Client: The target is ribosomal RNA large subunit methyltransferase H from Alphaproteobacteria, or one domain of it. The site is a patch of helices and adjoining loops, and the binder is a nanobody.

Target sequence: MKIEILYLDKFKFEFEEKLFTIYLERLKKISKNQFSQINTLKISHKKLSERLLHNRKNEIIIILDERGDNLTTHGFKDLILKSGTRDKVFIIGSTDGFDKNILKMSDRVISLSRMTLTHSFAAIILLEQIYRSVTIEVNHPYHRN

Starting binder: DVQLVESGGGLVQPGGSLRLSCAASGFTVSDAYMGWFRQAPGKEREFIGAIGDSGDPLYYEVSEKGRFTISRDNSKNTLYLQMNSLRPEDTAVYYCAALIKTPSGRGEPYWGQGTLVTVSS

Here is the predicted structure of the unmutated complex.
Amino acid sequence: MKIEILYLDKFKFEFEEKLFTIYLERLKKISKNQFSQINTLKISHKKLSERLLHNRKNEIIIILDERGDNLTTHGFKDLILKSGTRDKVFIIGSTDGFDKNILKMSDRVISLSRMTLTHSFAAIILLEQIYRSVTIEVNHPYHRN
Amino acid sequence: DVQLVESGGGLVQPGGSLRLSCAASGFTVSDAYMGWFRQAPGKEREFIGAIGDSGDPLYYEVSEKGRFTISRDNSKNTLYLQMNSLRPEDTAVYYCAALIKTPSGRGEPYWGQGTLVTVSS
């Protein structure tokens, strides 16, 4: 199963990009049995539209949007690890949000917090939650109930 | 059954205009993410633009906002592409596409067969 993280906006600060990279590398190290590949990509609105309209792979499309379902840590773990073998594609929008028809056409719309987050913090928190989900699955002491 | 049927293509002189239509059946156009693509001979398929849930155009790529306009008529269940100031490089097959949520809850892409636009003097 592959994980892909598509984000529309660049990081504003170097420290945000560094923190994102740290969590990405930690995740890659511990998840070799769960994920065959973890890709991250800045994507334009054009390329996103082409992906959604031209050719849709056998994948689960998950949009991060504050209007989405608010999941617990265990609910999120079940989404990524217990929802079958289909690849998971996370899409992180700009500050302007997503068109309602795009949201309707995704498989899931989720929210990481009831509070409004910057796109940079949403990306970092997403990676931390994926990392935490793997630590729960392999009984690593990182997560405590 | 879901169908998308493009029409309005043809031969046009440089500087001319065409309006393409995409008649939809089997779904309501306002409930889908829809857009226009084109493919010139020997080139990759290229995104033109999409339409938002309000009916406003989204995301133009192949022309500046002044030459091509996307619109929707919900009463006719039809998507339009108005093309003005046409140039020979606009010669392509033009495709309408829709991402439609199925009863299984999964969004699926649908394409029309395309309509040929030829811009030549």

Consultant: Every structure and outcome here is a computed prediction, untested by experiment. Numbering is sequential along each chain, not by an antibody scheme. Each variant is built on and compared with the baseline, the best design so far.

Client: In CDR3, binder Lys101 hydrogen-bonds to the backbone of target Lys104 and Ser106 and rests against Met105. What does K101D do to complex formation?

Consultant: It is predicted to be strongly disfavoured, with no reliable pose. Aspartate is short and negative, so it probably cannot replace an amine reaching toward backbone carbonyls.

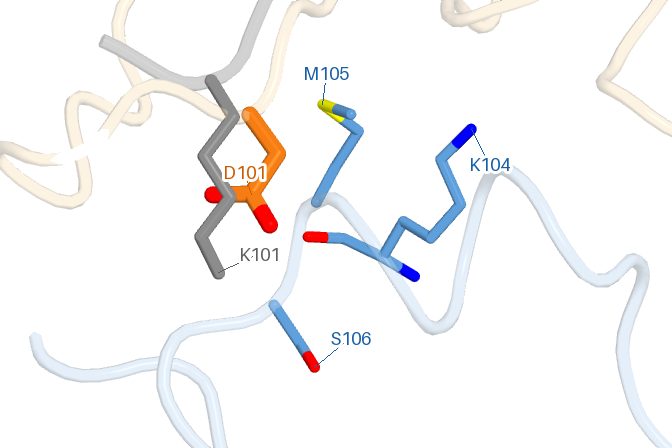
K101D overlaid on the baseline pose, with the old side chain gray, the new one orange and target Lys104, Met105 and Ser106 blue. In every panel, a dashed line is a polar contact in that particular model; a bond that most other predictions lack is treated as absent in the text.

Client: Binder Gly107, also in CDR3, only grazes target Met105. Should G107A bind worse than the baseline?

Consultant: No, it should bind about the same, so the baseline stays. Alanine packs against target Met105 and makes a backbone hydrogen bond to Arg56. Binder Pro109 and Trp111 lose contacts, which may offset that gain.

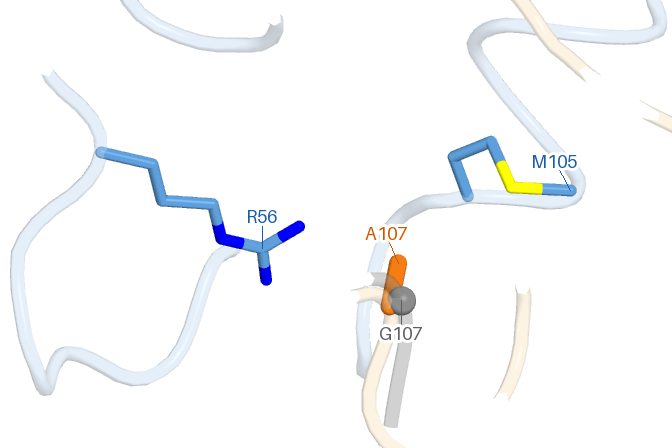
G107A beside target Arg56 and Met105.

Client: In CDR1, binder Ala32 makes a backbone hydrogen bond to target Asn101. Following A32T, how does binding compare?

Consultant: It is predicted to be far worse, and no dependable pose emerges. Threonine has the same backbone to offer, so the contacts do not explain the drop.

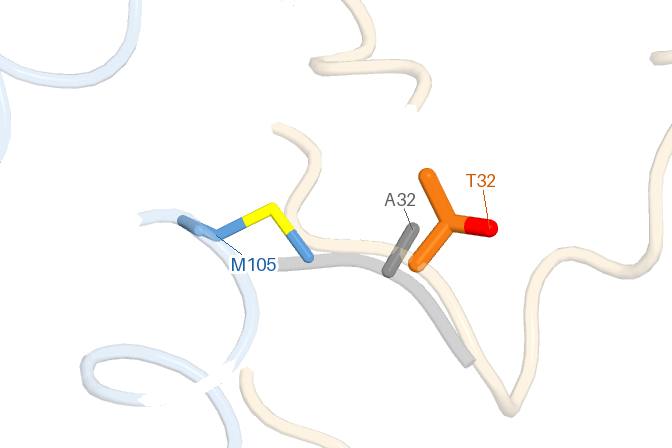
A32T with target Met105.

Client: Binder Leu99 in CDR3 lies against target Leu52 and Met105. What is the expected outcome of L99E?

Consultant: Greatly diminished binding is expected, with no convincing placement of the binder. The likely cost is putting a charge against two hydrophobic side chains.

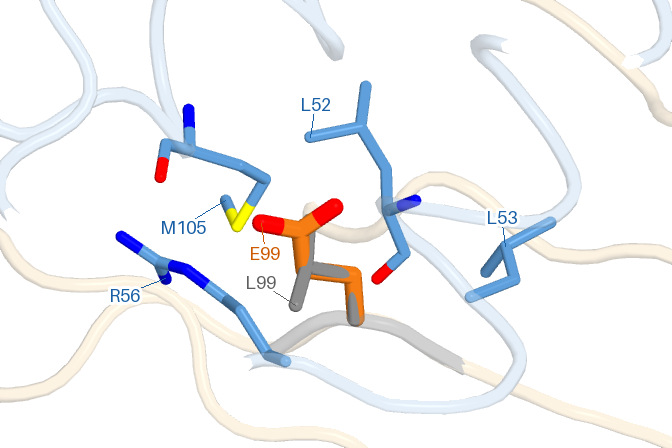
L99E overlaid on the baseline pose, with target Leu52, Leu53, Arg56 and Met105.

Client: Take D53R+L99F+R106D+G107W. Binder Asp53 in CDR2 touches target Lys100 and makes a backbone hydrogen bond to the like-charged Asp99. Binder Arg106 bonds to the backbone of target Lys57, near Arg86. Binder Leu99 and Gly107 sit as before. Is binding tighter or looser?

Consultant: Much looser, by prediction, with no trustworthy pose. The aromatic rings may crowd the interface, or the charge reversals may disturb it, but no single swap can be blamed.

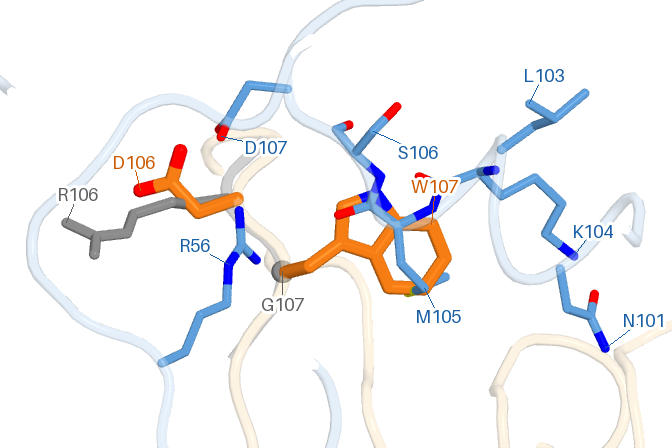
R106D and G107W overlaid on the baseline pose, with target residues including Arg56, Met105 and Asp107.

Client: Binder Pro109 in CDR3 rests on target Leu53 and Arg56. What would you expect P109N to do to binding strength, if anything?

Consultant: I expect it to strengthen binding, and this variant becomes the baseline. Asparagine hydrogen-bonds to the backbone of target Leu52, Leu53 and Arg56, and packs against Asn55 and Arg56. Its amide probably satisfies backbone groups exposed where the helix ends, which proline cannot do. Binder Phe47 and Tyr59 gain packing, while Arg106 and Trp111 each lose a hydrogen bond.

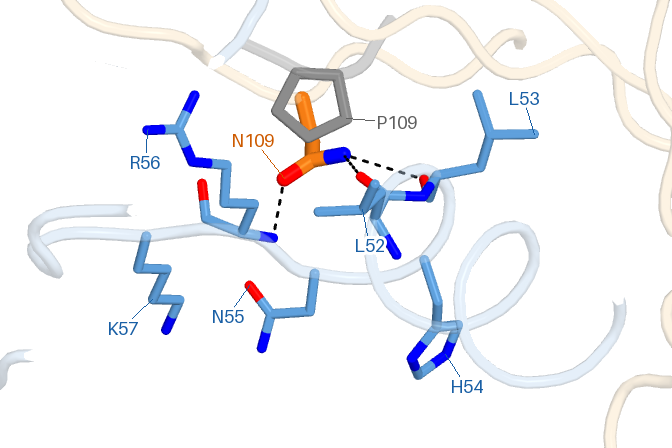
P109N beside the target stretch from Leu52 to Lys57.

Client: Binder Ala32 and Ile51 now just brush target Asn101, and binder Gly107 has no steady contact. Binder Tyr59, in CDR2 like Ile51, hydrogen-bonds to target His45 and packs against it, Lys46 and Ser49. What does A32V+I51G+Y59K+G107A do to complex formation?

Consultant: It is predicted to be favoured, and all four swaps enter the baseline. Binder Ala107 makes a backbone hydrogen bond to target Arg56 and touches Met105. The backbones of binder Val32 and Ser30 bond to target Asn101. Binder Gly51 and Lys59 only skim target Asp99 and Asp96, respectively. The added backbone bonds may help, but the credit belongs to the set.

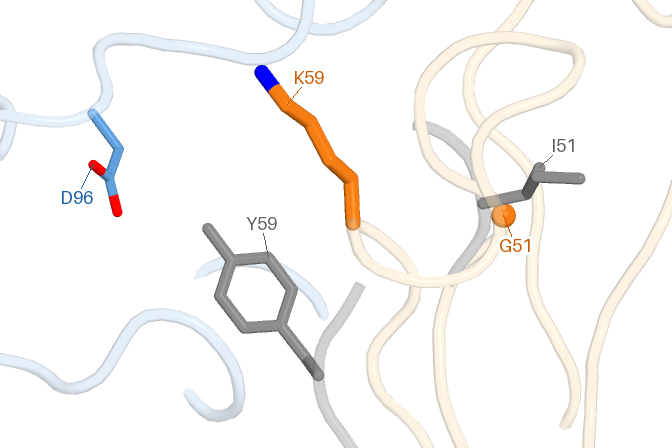
Y59K and I51G with target Asp96, the old binder overlaid on the new pose.

Client: Binder Lys59, Ala107 and Asn109 sit as just described, and Ala98 in CDR3 grazes target Leu53. Should K59G+A98G+A107P+N109Q bind worse than the baseline?

Consultant: Yes, it is predicted to be far worse. The glycines hardly touch the target. Binder Pro107 packs against target Arg56 and Met105 without the backbone bond, and binder Gln109 bonds to the backbone of target Leu53 and His54. Binder Ser30, Val32 and Asp53 also lose backbone bonds. That disrupted network may be the cause, though this variant isolates no swap.

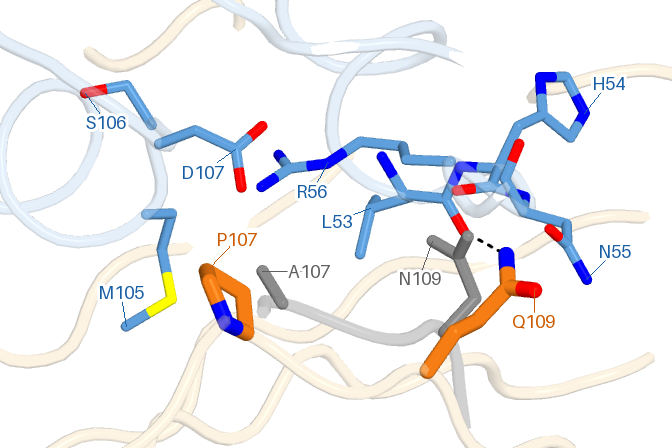
N109Q and A107P with target residues including Leu53, His54, Arg56 and Met105.

Client: Binder Lys101 still bonds to the backbone of target Lys104 and Ser106 and lies against Met105. Following K101I, how does the binder compare?

Consultant: It is modelled as binding far worse, without a credible pose. Isoleucine's side chain donates no hydrogen bonds, which suggests that hydrophobic bulk alone is not enough here.

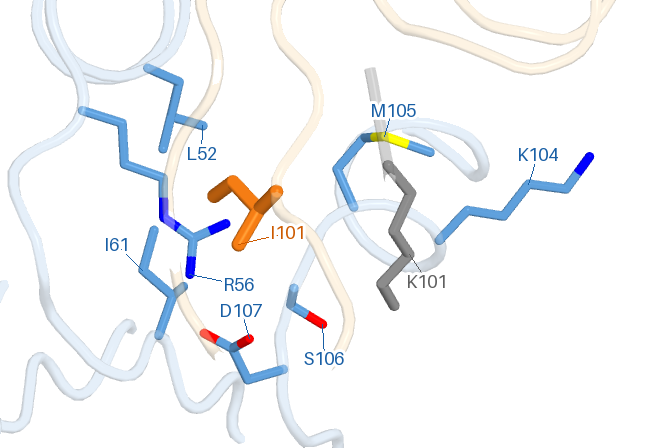
K101I overlaid on the baseline pose, with target residues including Lys104, Met105 and Ser106.

Client: And what is the expected outcome of K101Q, replacing that same backbone-bonding lysine?

Consultant: Diminished binding is expected. Glutamine only brushes target Lys104 and Met105, and binder Asp53 loses its bond to target Asp99. A neutral amide can donate hydrogen bonds, but it seems to lack the reach or charge that suits this spot.

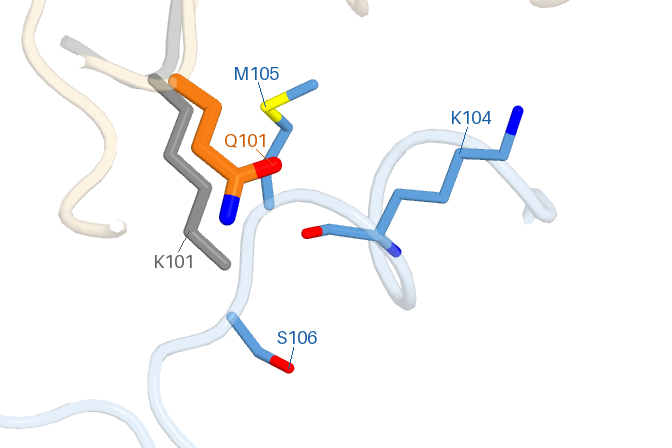
K101Q beside target Lys104, Met105 and Ser106.

Client: Binder Arg106 in CDR3 now hydrogen-bonds to target Asn58, close to the like-charged Arg86. Does the R106K variant bind more tightly or more loosely?

Consultant: Neither; it is predicted to bind about as well, and arginine stays. Lysine remains near target Arg86 and drops the Asn58 bond, while binder Ser30 and Asp53 lose backbone bonds. Those bonds appear to matter little here.

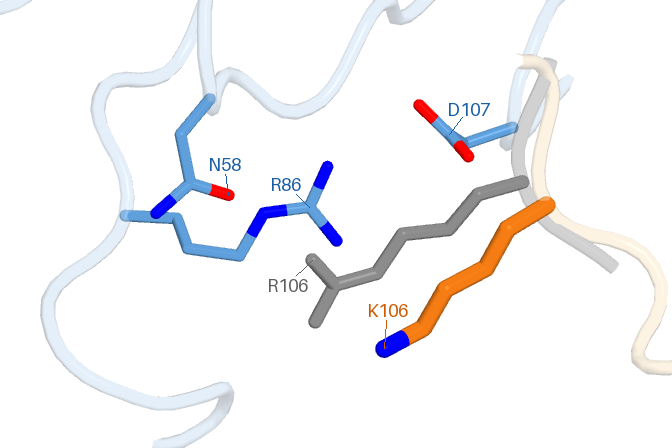
R106K with target Asn58, Arg86 and Asp107.

Client: Binder Asn109 bonds to the backbone of target Leu52, Leu53 and Arg56. What would you expect N109Y to do to binding strength?

Consultant: I expect it to weaken binding greatly. No reliable pose is found, probably because the large ring can neither fit the helix end nor reproduce the amide's bonds.

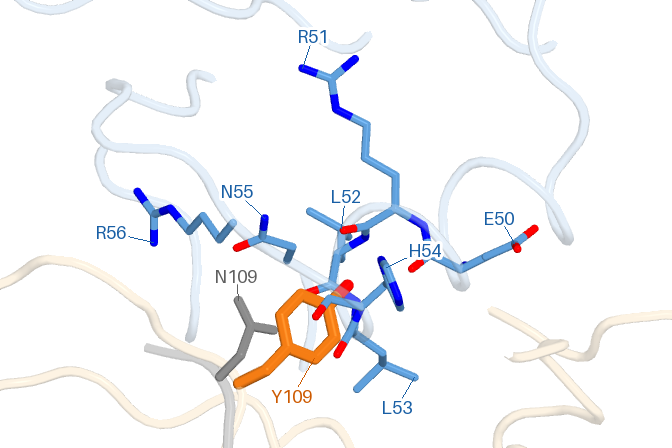
N109Y overlaid on the baseline pose, with target Glu50 through Arg56.

Client: N109Q on its own replaces that same asparagine at the helix end. What is the prediction for complex formation?

Consultant: It is predicted to be strongly disfavoured. Glutamine bonds to the backbone of target Leu53 and His54, giving up Leu52 and Arg56, and binder Trp111 loses its bond to target His54. One extra methylene apparently puts the amide out of register. This swap could account for much of the drop in the combination that included it.

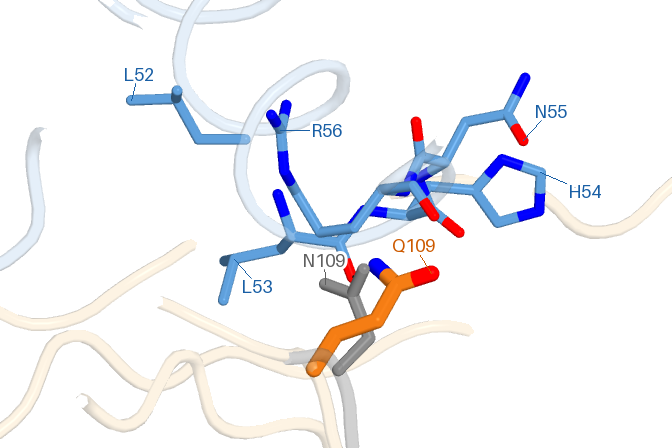
N109Q beside target Leu52 through Arg56.

Client: Binder Val32 makes a backbone hydrogen bond to target Asn101. Should V32A bind worse than the baseline?

Consultant: No, it is predicted to bind better, and it becomes the baseline. Alanine keeps that bond, while binder Arg106 gains a salt bridge with target Asp107 and a bond to the backbone of Glu59. An unbranched side chain may let the binder settle better, though the local contacts do not show why. The earlier four-swap gain probably did not come from valine.

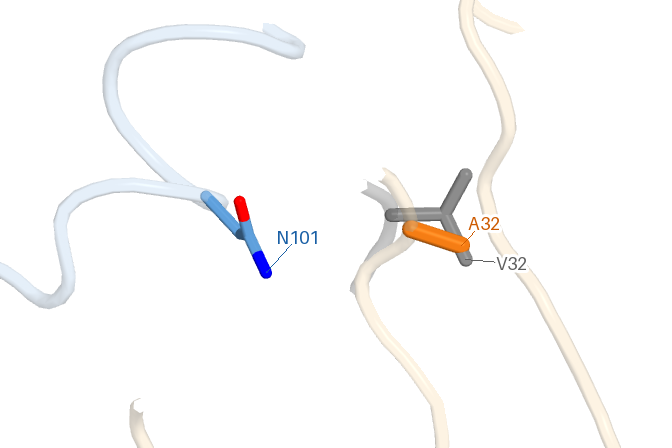
V32A beside target Asn101.

Client: Binder Asn109 retains its bonds to the backbone of target Leu52, Leu53 and Arg56. Following N109I, how does binding compare?

Consultant: It is computed to be far worse. Isoleucine merely packs against target Leu53. Binder Phe37 loses contact with target Glu50, and binder Arg106 its bond to target Glu59. The likely reason is that a nonpolar side chain leaves the helix end without its hydrogen-bond partner.

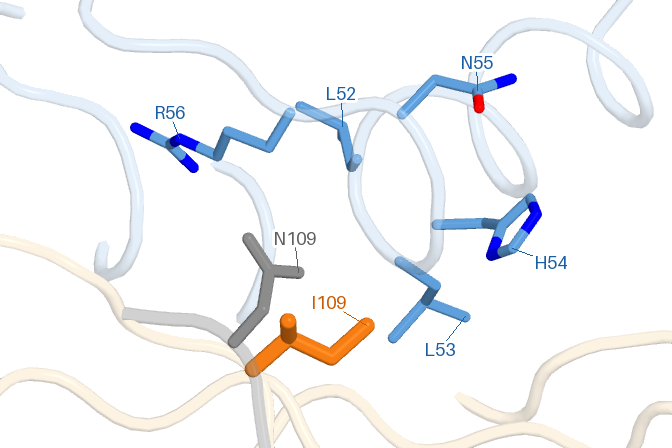
N109I beside target Leu52 through Arg56.

Client: Which design is best overall?

Consultant: The one carrying I51G+Y59K+G107A+P109N, with position 32 back at alanine. It is predicted to bind far better than the start, with a confidently modelled interface.

Final binder: DVQLVESGGGLVQPGGSLRLSCAASGFTVSDAYMGWFRQAPGKEREFIGAGGDSGDPLKYEVSEKGRFTISRDNSKNTLYLQMNSLRPEDTAVYYCAALIKTPSGRAENYWGQGTLVTVSS

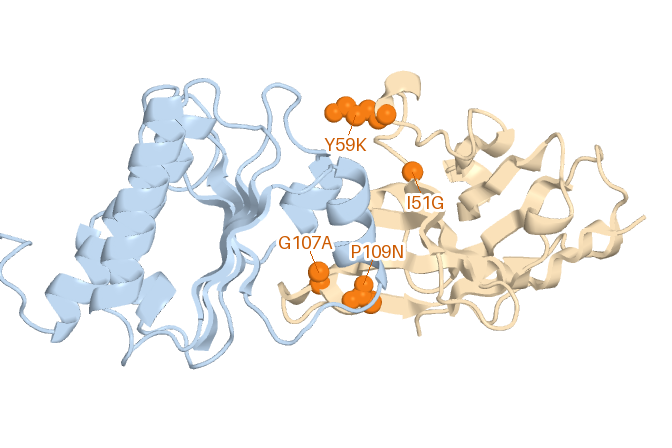
The final complex, with the target pale blue, the binder pale orange and side chains that differ from the start as orange spheres.

Client: What does this target want from a binder?

Consultant: The predictions favour a CDR3 that hydrogen-bonds to the target's backbone. That means asparagine at binder position 109, facing target Leu52, Leu53 and Arg56, and lysine at binder position 101, reaching target Lys104 and Ser106. They also favour hydrophobic leucine at binder position 99 against target Leu52 and Met105, and small alanine at binder position 32. Alanine fits at binder position 107, though it is neutral alone, and arginine and lysine fare similarly at 106 where compared.

Around these, binder Tyr33, Phe37, Phe47 and Trp111 cover the target helix from Lys46 to His54, and binder Asp31 pairs with target Lys104, although no variant tests them.

On the binder, the predictions argue against a longer amide, an aromatic ring or a nonpolar side chain at 109, shorter neutral or acidic residues at 101, an acid at 99, and branching at 32, especially threonine.